A leucine projecting from a loop marked one edge of the site on the target, a DUF3862 domain-containing protein from Betaproteobacteria. Beside it ran strands rich in valine and leucine. The binder was an antibody Fv, its heavy chain (HC) and light chain (LC) each numbered sequentially. All complexes were modeled, and all binding outcomes were predicted from them rather than measured.

Target sequence: MSFRSAVLACSALWLAACGSPLSMENYNKLKVGQSFDEVKQVIGEPARCDETLGVRSCQWGDEQRGISVNFVGGQVLLLSAKNLK

Starting design: VH: QVQLQQSGPRLVRPSQTLSLTCAISGDSISNGVYVVSWIRQSPSRGLEWLGRTIYFPIVKNDYAVSVKSRITVNPDTSRNQFTLQLNSVTPEDTALYYCAREGIIDGKLSPGNLDYWGQGTLVTVSS VL: QSALTQPASVSGSPGQSITISCTGTSSNDIGDGYVNWYQQHPDKAPKVLLYEVSKRASGVSSRFSGSKSGNTASLTISGLQAEDQADYHCSSAAGSTQLVFGGGTKLTVL

Folding the sequences together gives this model.
């Protein structure tokens, strides 16, 4: 297996993993204190966000299956996951 | 069981500062994120939200526009309580004052989900 | 003057269903997802019944249900019982820096 073959195999595995960003593996990479951009680098764009009482609340997926994050001052305050594989 | 025990004066004179305490038992305000709101109730205005404090070693306060210039809420972790101060009171500040905890549901804030309330403190502002 | 509009009173007989409305004003929209309902018996603190429009708080009977359409949220109590006689309040926290309450509704069970 050449260096180029190994790189392509890793890229293919990465692409397969990128096809399911809402996973427990990715959720476990999220931490309190991360920025919104740092969260997006792990799980992509949220389906929706709103801001109420100075707290930004974002949902990836939906309330039945997904990741929910509350941000205060641009940083993760609370994280939750529901029904992820 | 979580309980919110309120204390404070029943009578305050105009222009003075109203101080109320909300002590929490059965839970620790230092354990993760803790959220408390203050609400008052009067016959003329019904329920009126005064402010919301999120404590998570850093304090985030949001106050009602009507009292924002006069109100402060501070957590006191050593006594496991929140203290409200309302400055420069007038007879219009006469009300039954409540503190209430906001529940965190599935690891998310739920604004206005006030799942435990204190017993209320009736404060009269009068000469 | 309350920020959300509720009827001052509603009444019903035991076993009936009743609905209490909560409507935003031009300056206080009901918003998405953060409408709450509270029950208050005389001389007692309010108790949360519903949060996030339709989710029941712990221990709340399935006779209590909630919905929202446009700028109006609704609390429905089915199978009305004598102990349901109380004041009912709504609140909203949509998109603003403010939590606002309705004026309250007195429910009488006849």
């Amino acid at each position: 297996m050449s260096f180029r073959s190994a790189v392509l195999a890793c890229s293919a595995l990465w692409l397969a993993a990128c096809g399911s960003p809402l996973s427990m593996e990715n959720y476990n990479k999220l931490k309190v204190g991360q920025s919104f951009d740092e969260v997006k680098q792990v799980i992509g764009e949220p389906a929706r966000c709103d801001e109420t009482l100075g707290v930004r609340s974002c949902q990836w997926g939906d309330e039945q299956r997904g990741i929910s994050v509350n941000f205060v001052g641009g940083q993760v305050l609370l994280l939750s996951a529901k029904n992820l594989k | 069981q979580v309980q919110l025990q309120q204390s404070g004066p029943r009578l305050v004179r105009p222009s003075q500062t109203l101080s109320l305490t909300c002590a929490i038992s059965g839970d620790s305000i230092s354990n993760g994120v803790y959220v408390v709101s203050w609400i008052r109730q009067s016959p003329s205005r019904g329920l009126e939200w005064l402010g919301r404090t999120i404590y998570f070693p850093i304090v985030k306060n949001d106050y009602a526009v009507s009292v924002k210039s006069r109100i402060t809420v501070n957590p006191d972790t050593s006594r496991n309580q929140f203290t409200l101060q309302l400055n420069s009171v007038t007879p219009e500040d006469t009300a039954l004052y409540y503190c209430a905890r906001e529940g965190i549901i599935d690891g998310k804030l739920s604004p206005g989900n006030l799942d435990y309330w204190g017993q209320g403190t009736l404060v009269t502002v009068s000469s | 003057q309350s920020a959300l509009t509720q009827p001052a009173s509603v009444s019903g007989s035991p076993g009936q269903s009743i609905t209490i409305s909560c409507t935003g004003t031009s300056s206080n929209d009901i918003g998405d997802g953060y409408v709450n309902w509270y029950q208050q018996h005389p001389d007692k603190a309010p108790k949360v019944l519903l949060y996030e429009v339709s989710k029941r708080a712990s221990g709340v009977s399935s006779r209590f249900s909630g919905s929202k359409s446009g700028n109006t949220a609704s609390l429905t109590i089915s199978g009305l019982q004598a102990e349901d006689q109380a004041d009912y309040h709504c609140s909203s926290a949509a998109g603003s820096t403010q939590l606002v309450f309705g004026g309250g509704t007195k429910l009488t069970v006849l």

Initially, that leucine, target L53, lay against HC W49, R52 and P111. HC V33, F56, K60, I104 and L109 covered the patch around target V72, L77 and L78. This design was the first baseline, and only substitutions that improved on the baseline were kept.

In round 1, the HC D106I variant showed poorer predicted binding. The aspartate's backbone, in CDR-H3, had hydrogen-bonded to target S80. The variant could not be placed reliably, leaving its contacts unknown.

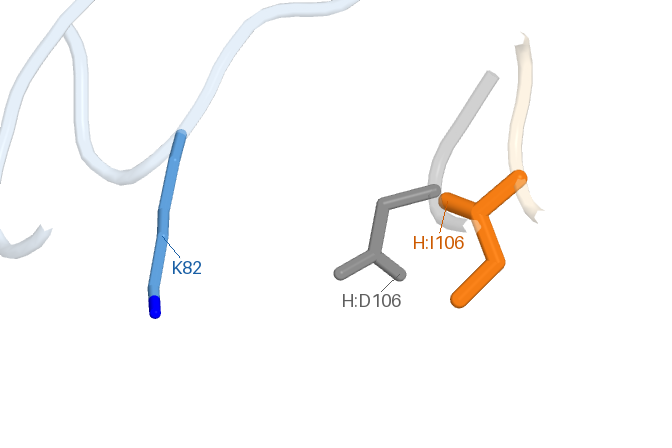
HC D106I is shown near target K82, with the old side chain gray, the new one orange and target residues blue. In every panel, a dashed line is a polar contact in that particular model; the text follows the consensus of the predictions, so the two can differ.

In round 2, the HC K60E variant's predicted hold was firmer than the baseline's. This CDR-H2 position lay against target V72 before and after the charge reversal. Elsewhere, HC P111 gained target V55 and HC L109 lost target L78. No new salt bridge appeared to explain the gain. K60E entered the baseline.

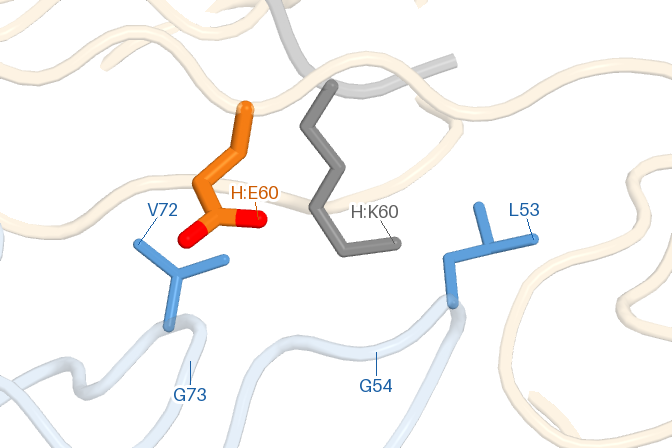
HC K60E is shown with target L53, G54, V72 and G73.

Taken on its own in round 3, HC D106Y appeared to disfavor modeled binding. Tyrosine only grazed target S80, and the backbone hydrogen bond disappeared. Aspartate may have supported a loop shape that neither tyrosine nor isoleucine preserved.

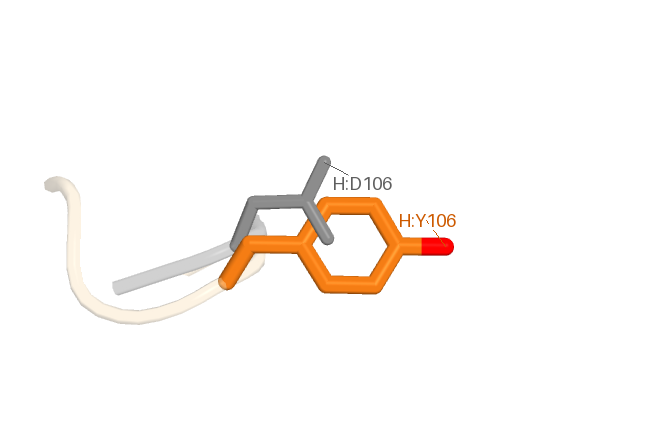
HC D106Y is shown with no target residue near enough to draw.

In round 4, the variant combining HC R52W and LC S96N showed weaker predicted binding. Tryptophan kept arginine's contacts with target L53 and reached V55. Asparagine, in CDR-L3, added contacts with target E51 and T52 but lost a backbone bond to G54. Several CDR-H3 contacts also vanished, including HC L109's bond to target N70, suggesting that local gains had disturbed the neighboring loop.

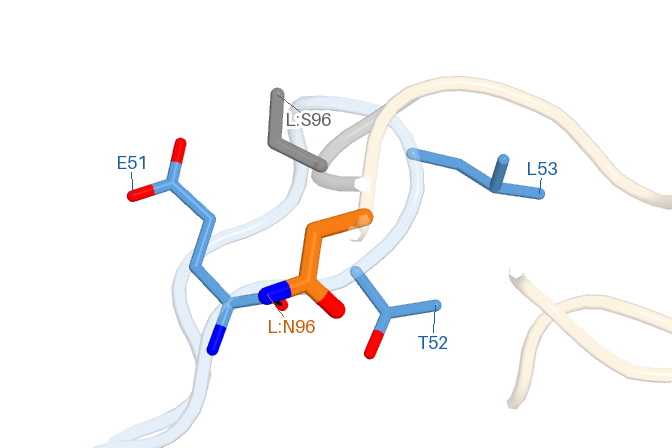
LC S96N is shown with target E51, T52 and L53, the old binder overlaid on the new pose.

In round 5, the HC G107V variant's computed hold was far looser than the baseline's. Glycine had skimmed target L78, L79 and S80, and valine yielded no dependable pose. This CDR-H3 position probably needed glycine's small size or backbone freedom.

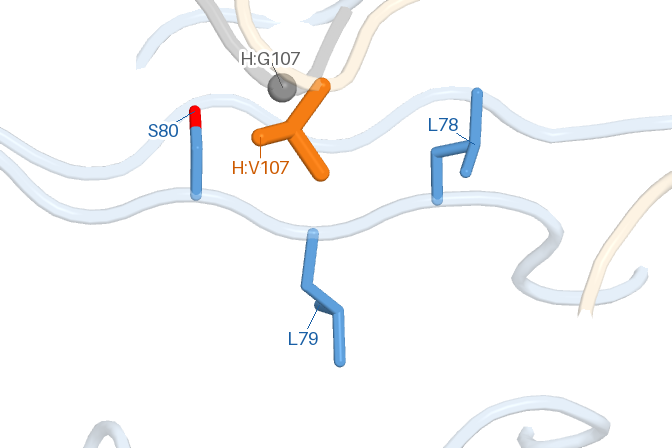
HC G107V is shown with target L78, L79 and S80.

Taken together in round 6, HC D106R and P111V appeared to disfavor modeled binding. Valine retained proline's contacts with target T52, L53 and V55, but arginine lost the bond to target S80, and LC Y34 left target T52. This fitted the earlier D106 results, although neither substitution was isolated.

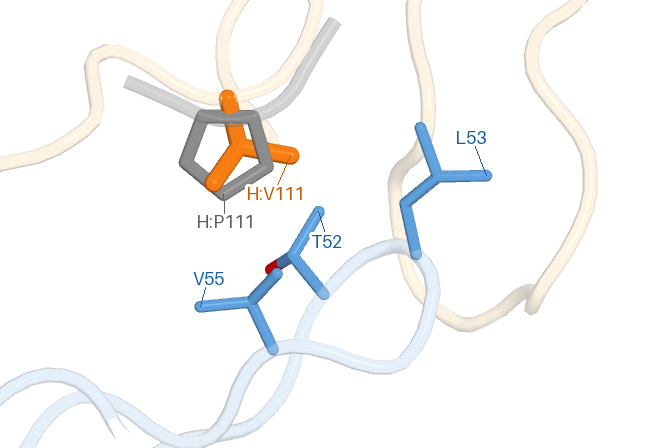
HC P111V is shown with target T52, L53 and V55.

In round 7, the variant carrying HC R52E and I54L showed poorer predicted binding. Glutamate gave up arginine's packing and hydrogen bond at target L53, while position 54 shifted from target L77 to V72 and HC I104 lost target L78. New packing by HC L109 and a salt bridge between LC K55 and target E63 apparently did not compensate.

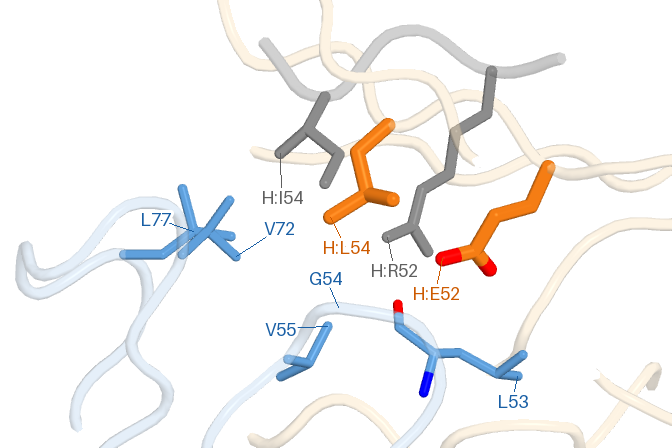
HC R52E and I54L are shown with target L53, G54, V55, V72 and L77.

In round 8, HC F56Y with I58L gave a firmer predicted hold than the baseline. Within CDR-H2, tyrosine kept the ring's contacts with target V72 and L77 and added V32, whereas leucine, like isoleucine, only brushed target Q75. LC Y34 gained a hydrogen bond to target D50. Broader coverage of the nonpolar patch was a plausible cause, but the substitutions were not separated. Both joined K60E in the baseline.

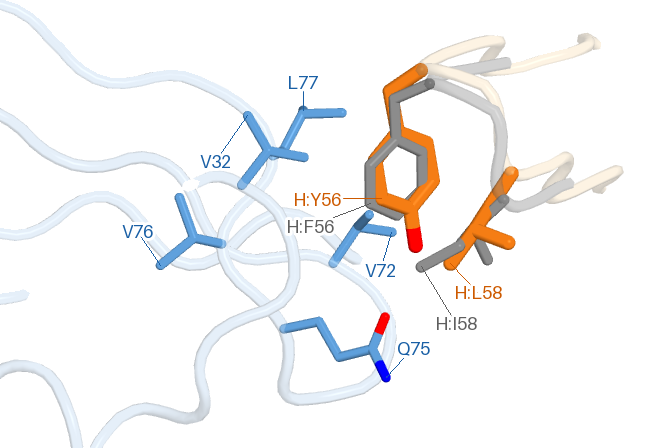
HC F56Y and I58L are shown with target V32, V72, Q75, V76 and L77.

As a pair in round 9, HC K108N and LC T97F appeared to disfavor modeled binding strongly. Lysine had rested on target S68, and threonine had lightly touched target L53 and G54. Without a credible new pose, the loss could not be traced to either.

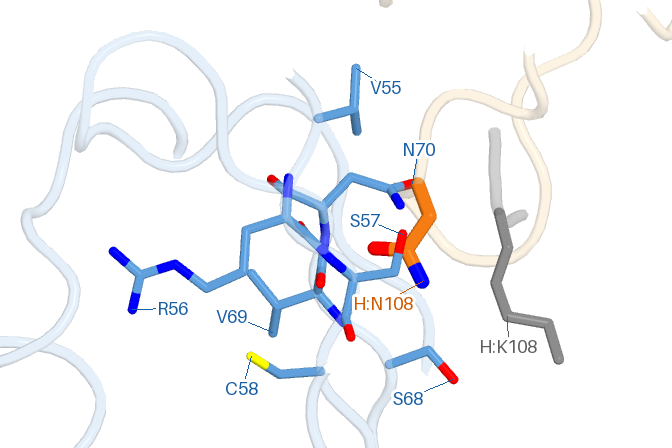
HC K108N is overlaid on the earlier pose, near target V55, S68 and N70.

In round 10, the LC A93V variant showed much poorer predicted binding. Alanine in CDR-L3 had sat directly against target L53, and the variant found no convincing placement. The branched valine was probably too bulky for that space.

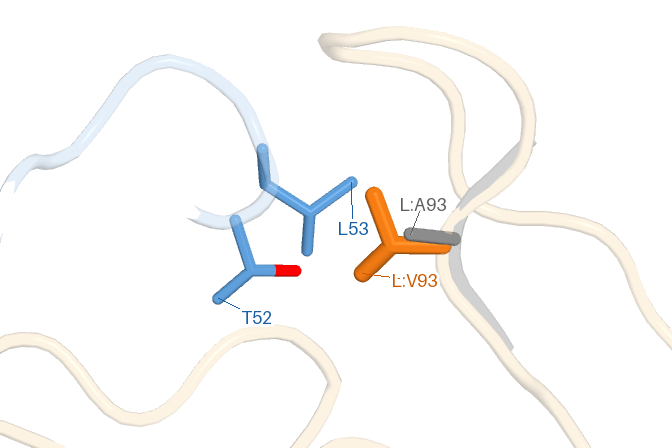
LC A93V is overlaid on the earlier pose, beside target T52 and L53.

In round 11, the LC T97G variant's expected hold was far looser than the baseline's. Threonine's marginal contact with target L53 and G54 did not explain so large a loss, and the new pose was uncertain. Threonine may instead have helped to shape CDR-L3.

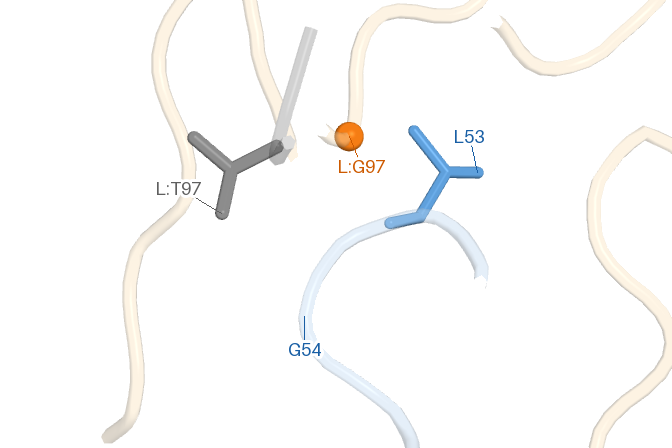
LC T97G is shown with target L53 and G54.

Together in round 12, LC N28I and G33N appeared to disfavor computed binding. Neither CDR-L1 position contacted the target steadily, before or after. HC I54 lost its packing against target L77, so any effect was presumably indirect.

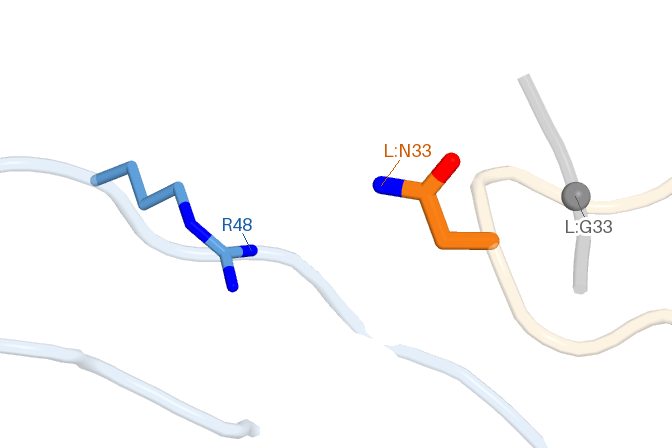
LC G33N is shown with target R48, the old binder overlaid on the new pose.

In round 13, the HC V33A variant showed better predicted binding. The smaller CDR-H1 side chain kept target L77 but released L78, while HC I54 gained target V72 and HC Y56 gained target V76. Removing bulk may have let CDR-H2 settle more closely onto the strands. V33A was carried into the baseline.

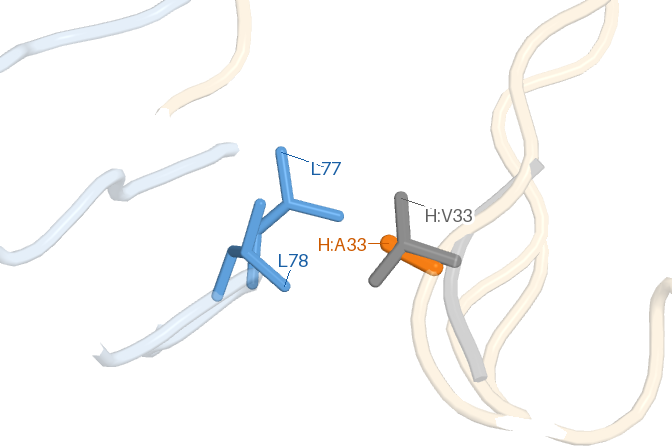
HC V33A is shown with target L77 and L78.

In round 14, the LC T97Y variant's predicted hold was much looser than the baseline's. No trustworthy pose showed what replaced threonine's glancing contact with target L53 and G54. Both removing the side chain and enlarging it had now been costly, consistent with a structural role for threonine.

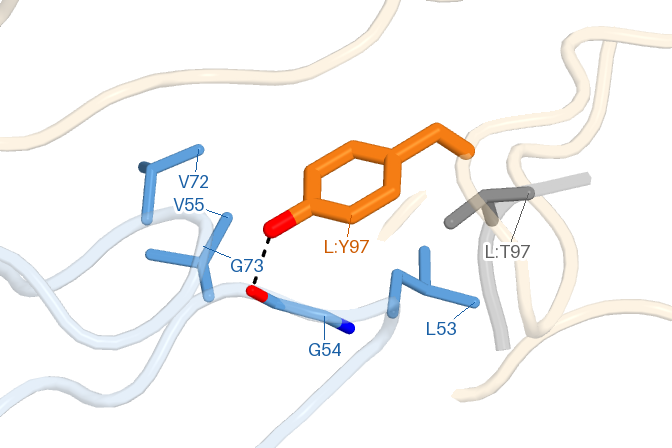
LC T97Y is shown with target L53, G54, V55, V72 and G73.

Combined in round 15, HC R52S and G107F appeared to disfavor modeled binding sharply. Arginine had engaged target L53, and glycine had lain near target N70 and L78 through S80. The new complex was unresolved, but serine's short reach, phenylalanine's bulk or both could have been responsible.

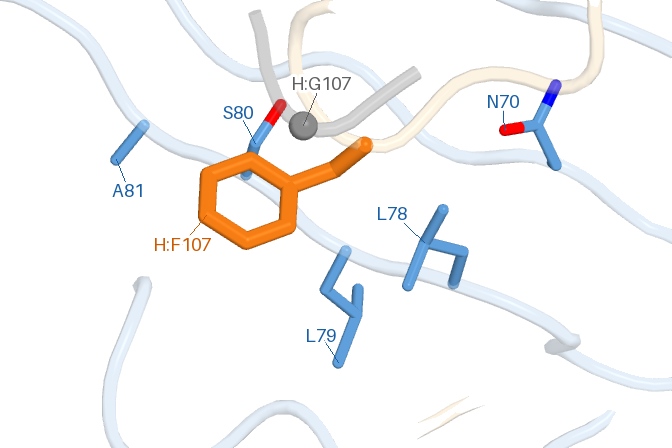
HC G107F is overlaid on the earlier pose, near target N70 and L78 through A81.

In round 16, the HC G112D variant showed far poorer predicted binding. This CDR-H3 glycine had just reached target L53, and the variant could not be positioned with confidence. Aspartate may have crowded the loop or forced a charge against the leucine.

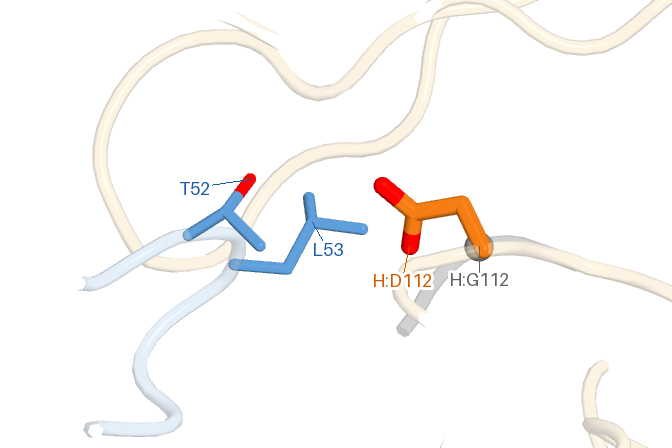
HC G112D is overlaid on the earlier pose, beside target T52 and L53.

The best design carried HC V33A, F56Y, I58L and K60E, with the LC unchanged. It was predicted to bind far better than the start, although confidence in its interface was only moderate.

Final design: VH: QVQLQQSGPRLVRPSQTLSLTCAISGDSISNGAYVVSWIRQSPSRGLEWLGRTIYYPLVENDYAVSVKSRITVNPDTSRNQFTLQLNSVTPEDTALYYCAREGIIDGKLSPGNLDYWGQGTLVTVSS VL: QSALTQPASVSGSPGQSITISCTGTSSNDIGDGYVNWYQQHPDKAPKVLLYEVSKRASGVSSRFSGSKSGNTASLTISGLQAEDQADYHCSSAAGSTQLVFGGGTKLTVL

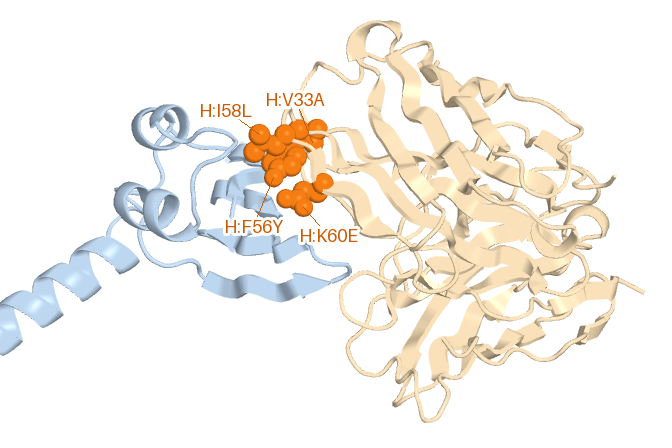
The final complex is shown with the target pale blue, the binder pale orange and the substituted side chains as orange spheres.

Overall, the predictions favored a close fit over two nonpolar features. Target L53 was enclosed by HC R52, long enough to pack against it and bond to its backbone, together with HC P111, LC L99 and the small LC A93. The backbone of LC S96 paired with the same target loop. The patch of target V32, V72, V76, L77 and L78 suited an aromatic HC Y56, aliphatic HC I54 and I104, a small HC A33, and glutamate rather than lysine at HC 60. Polar contacts completed the interface, linking LC Y34 to target D50, HC K108 to target E63 and the HC L109 backbone to target N70.

The predictions argued against replacing HC G107 or G112, enlarging LC A93, or exchanging HC D106 or LC T97, even where direct contact was slight. Replacing HC R52 also fared poorly, though always alongside another substitution. The favored changes all lay in CDR-H1 and CDR-H2, refining the fit against the strands while leaving both CDR3 loops intact.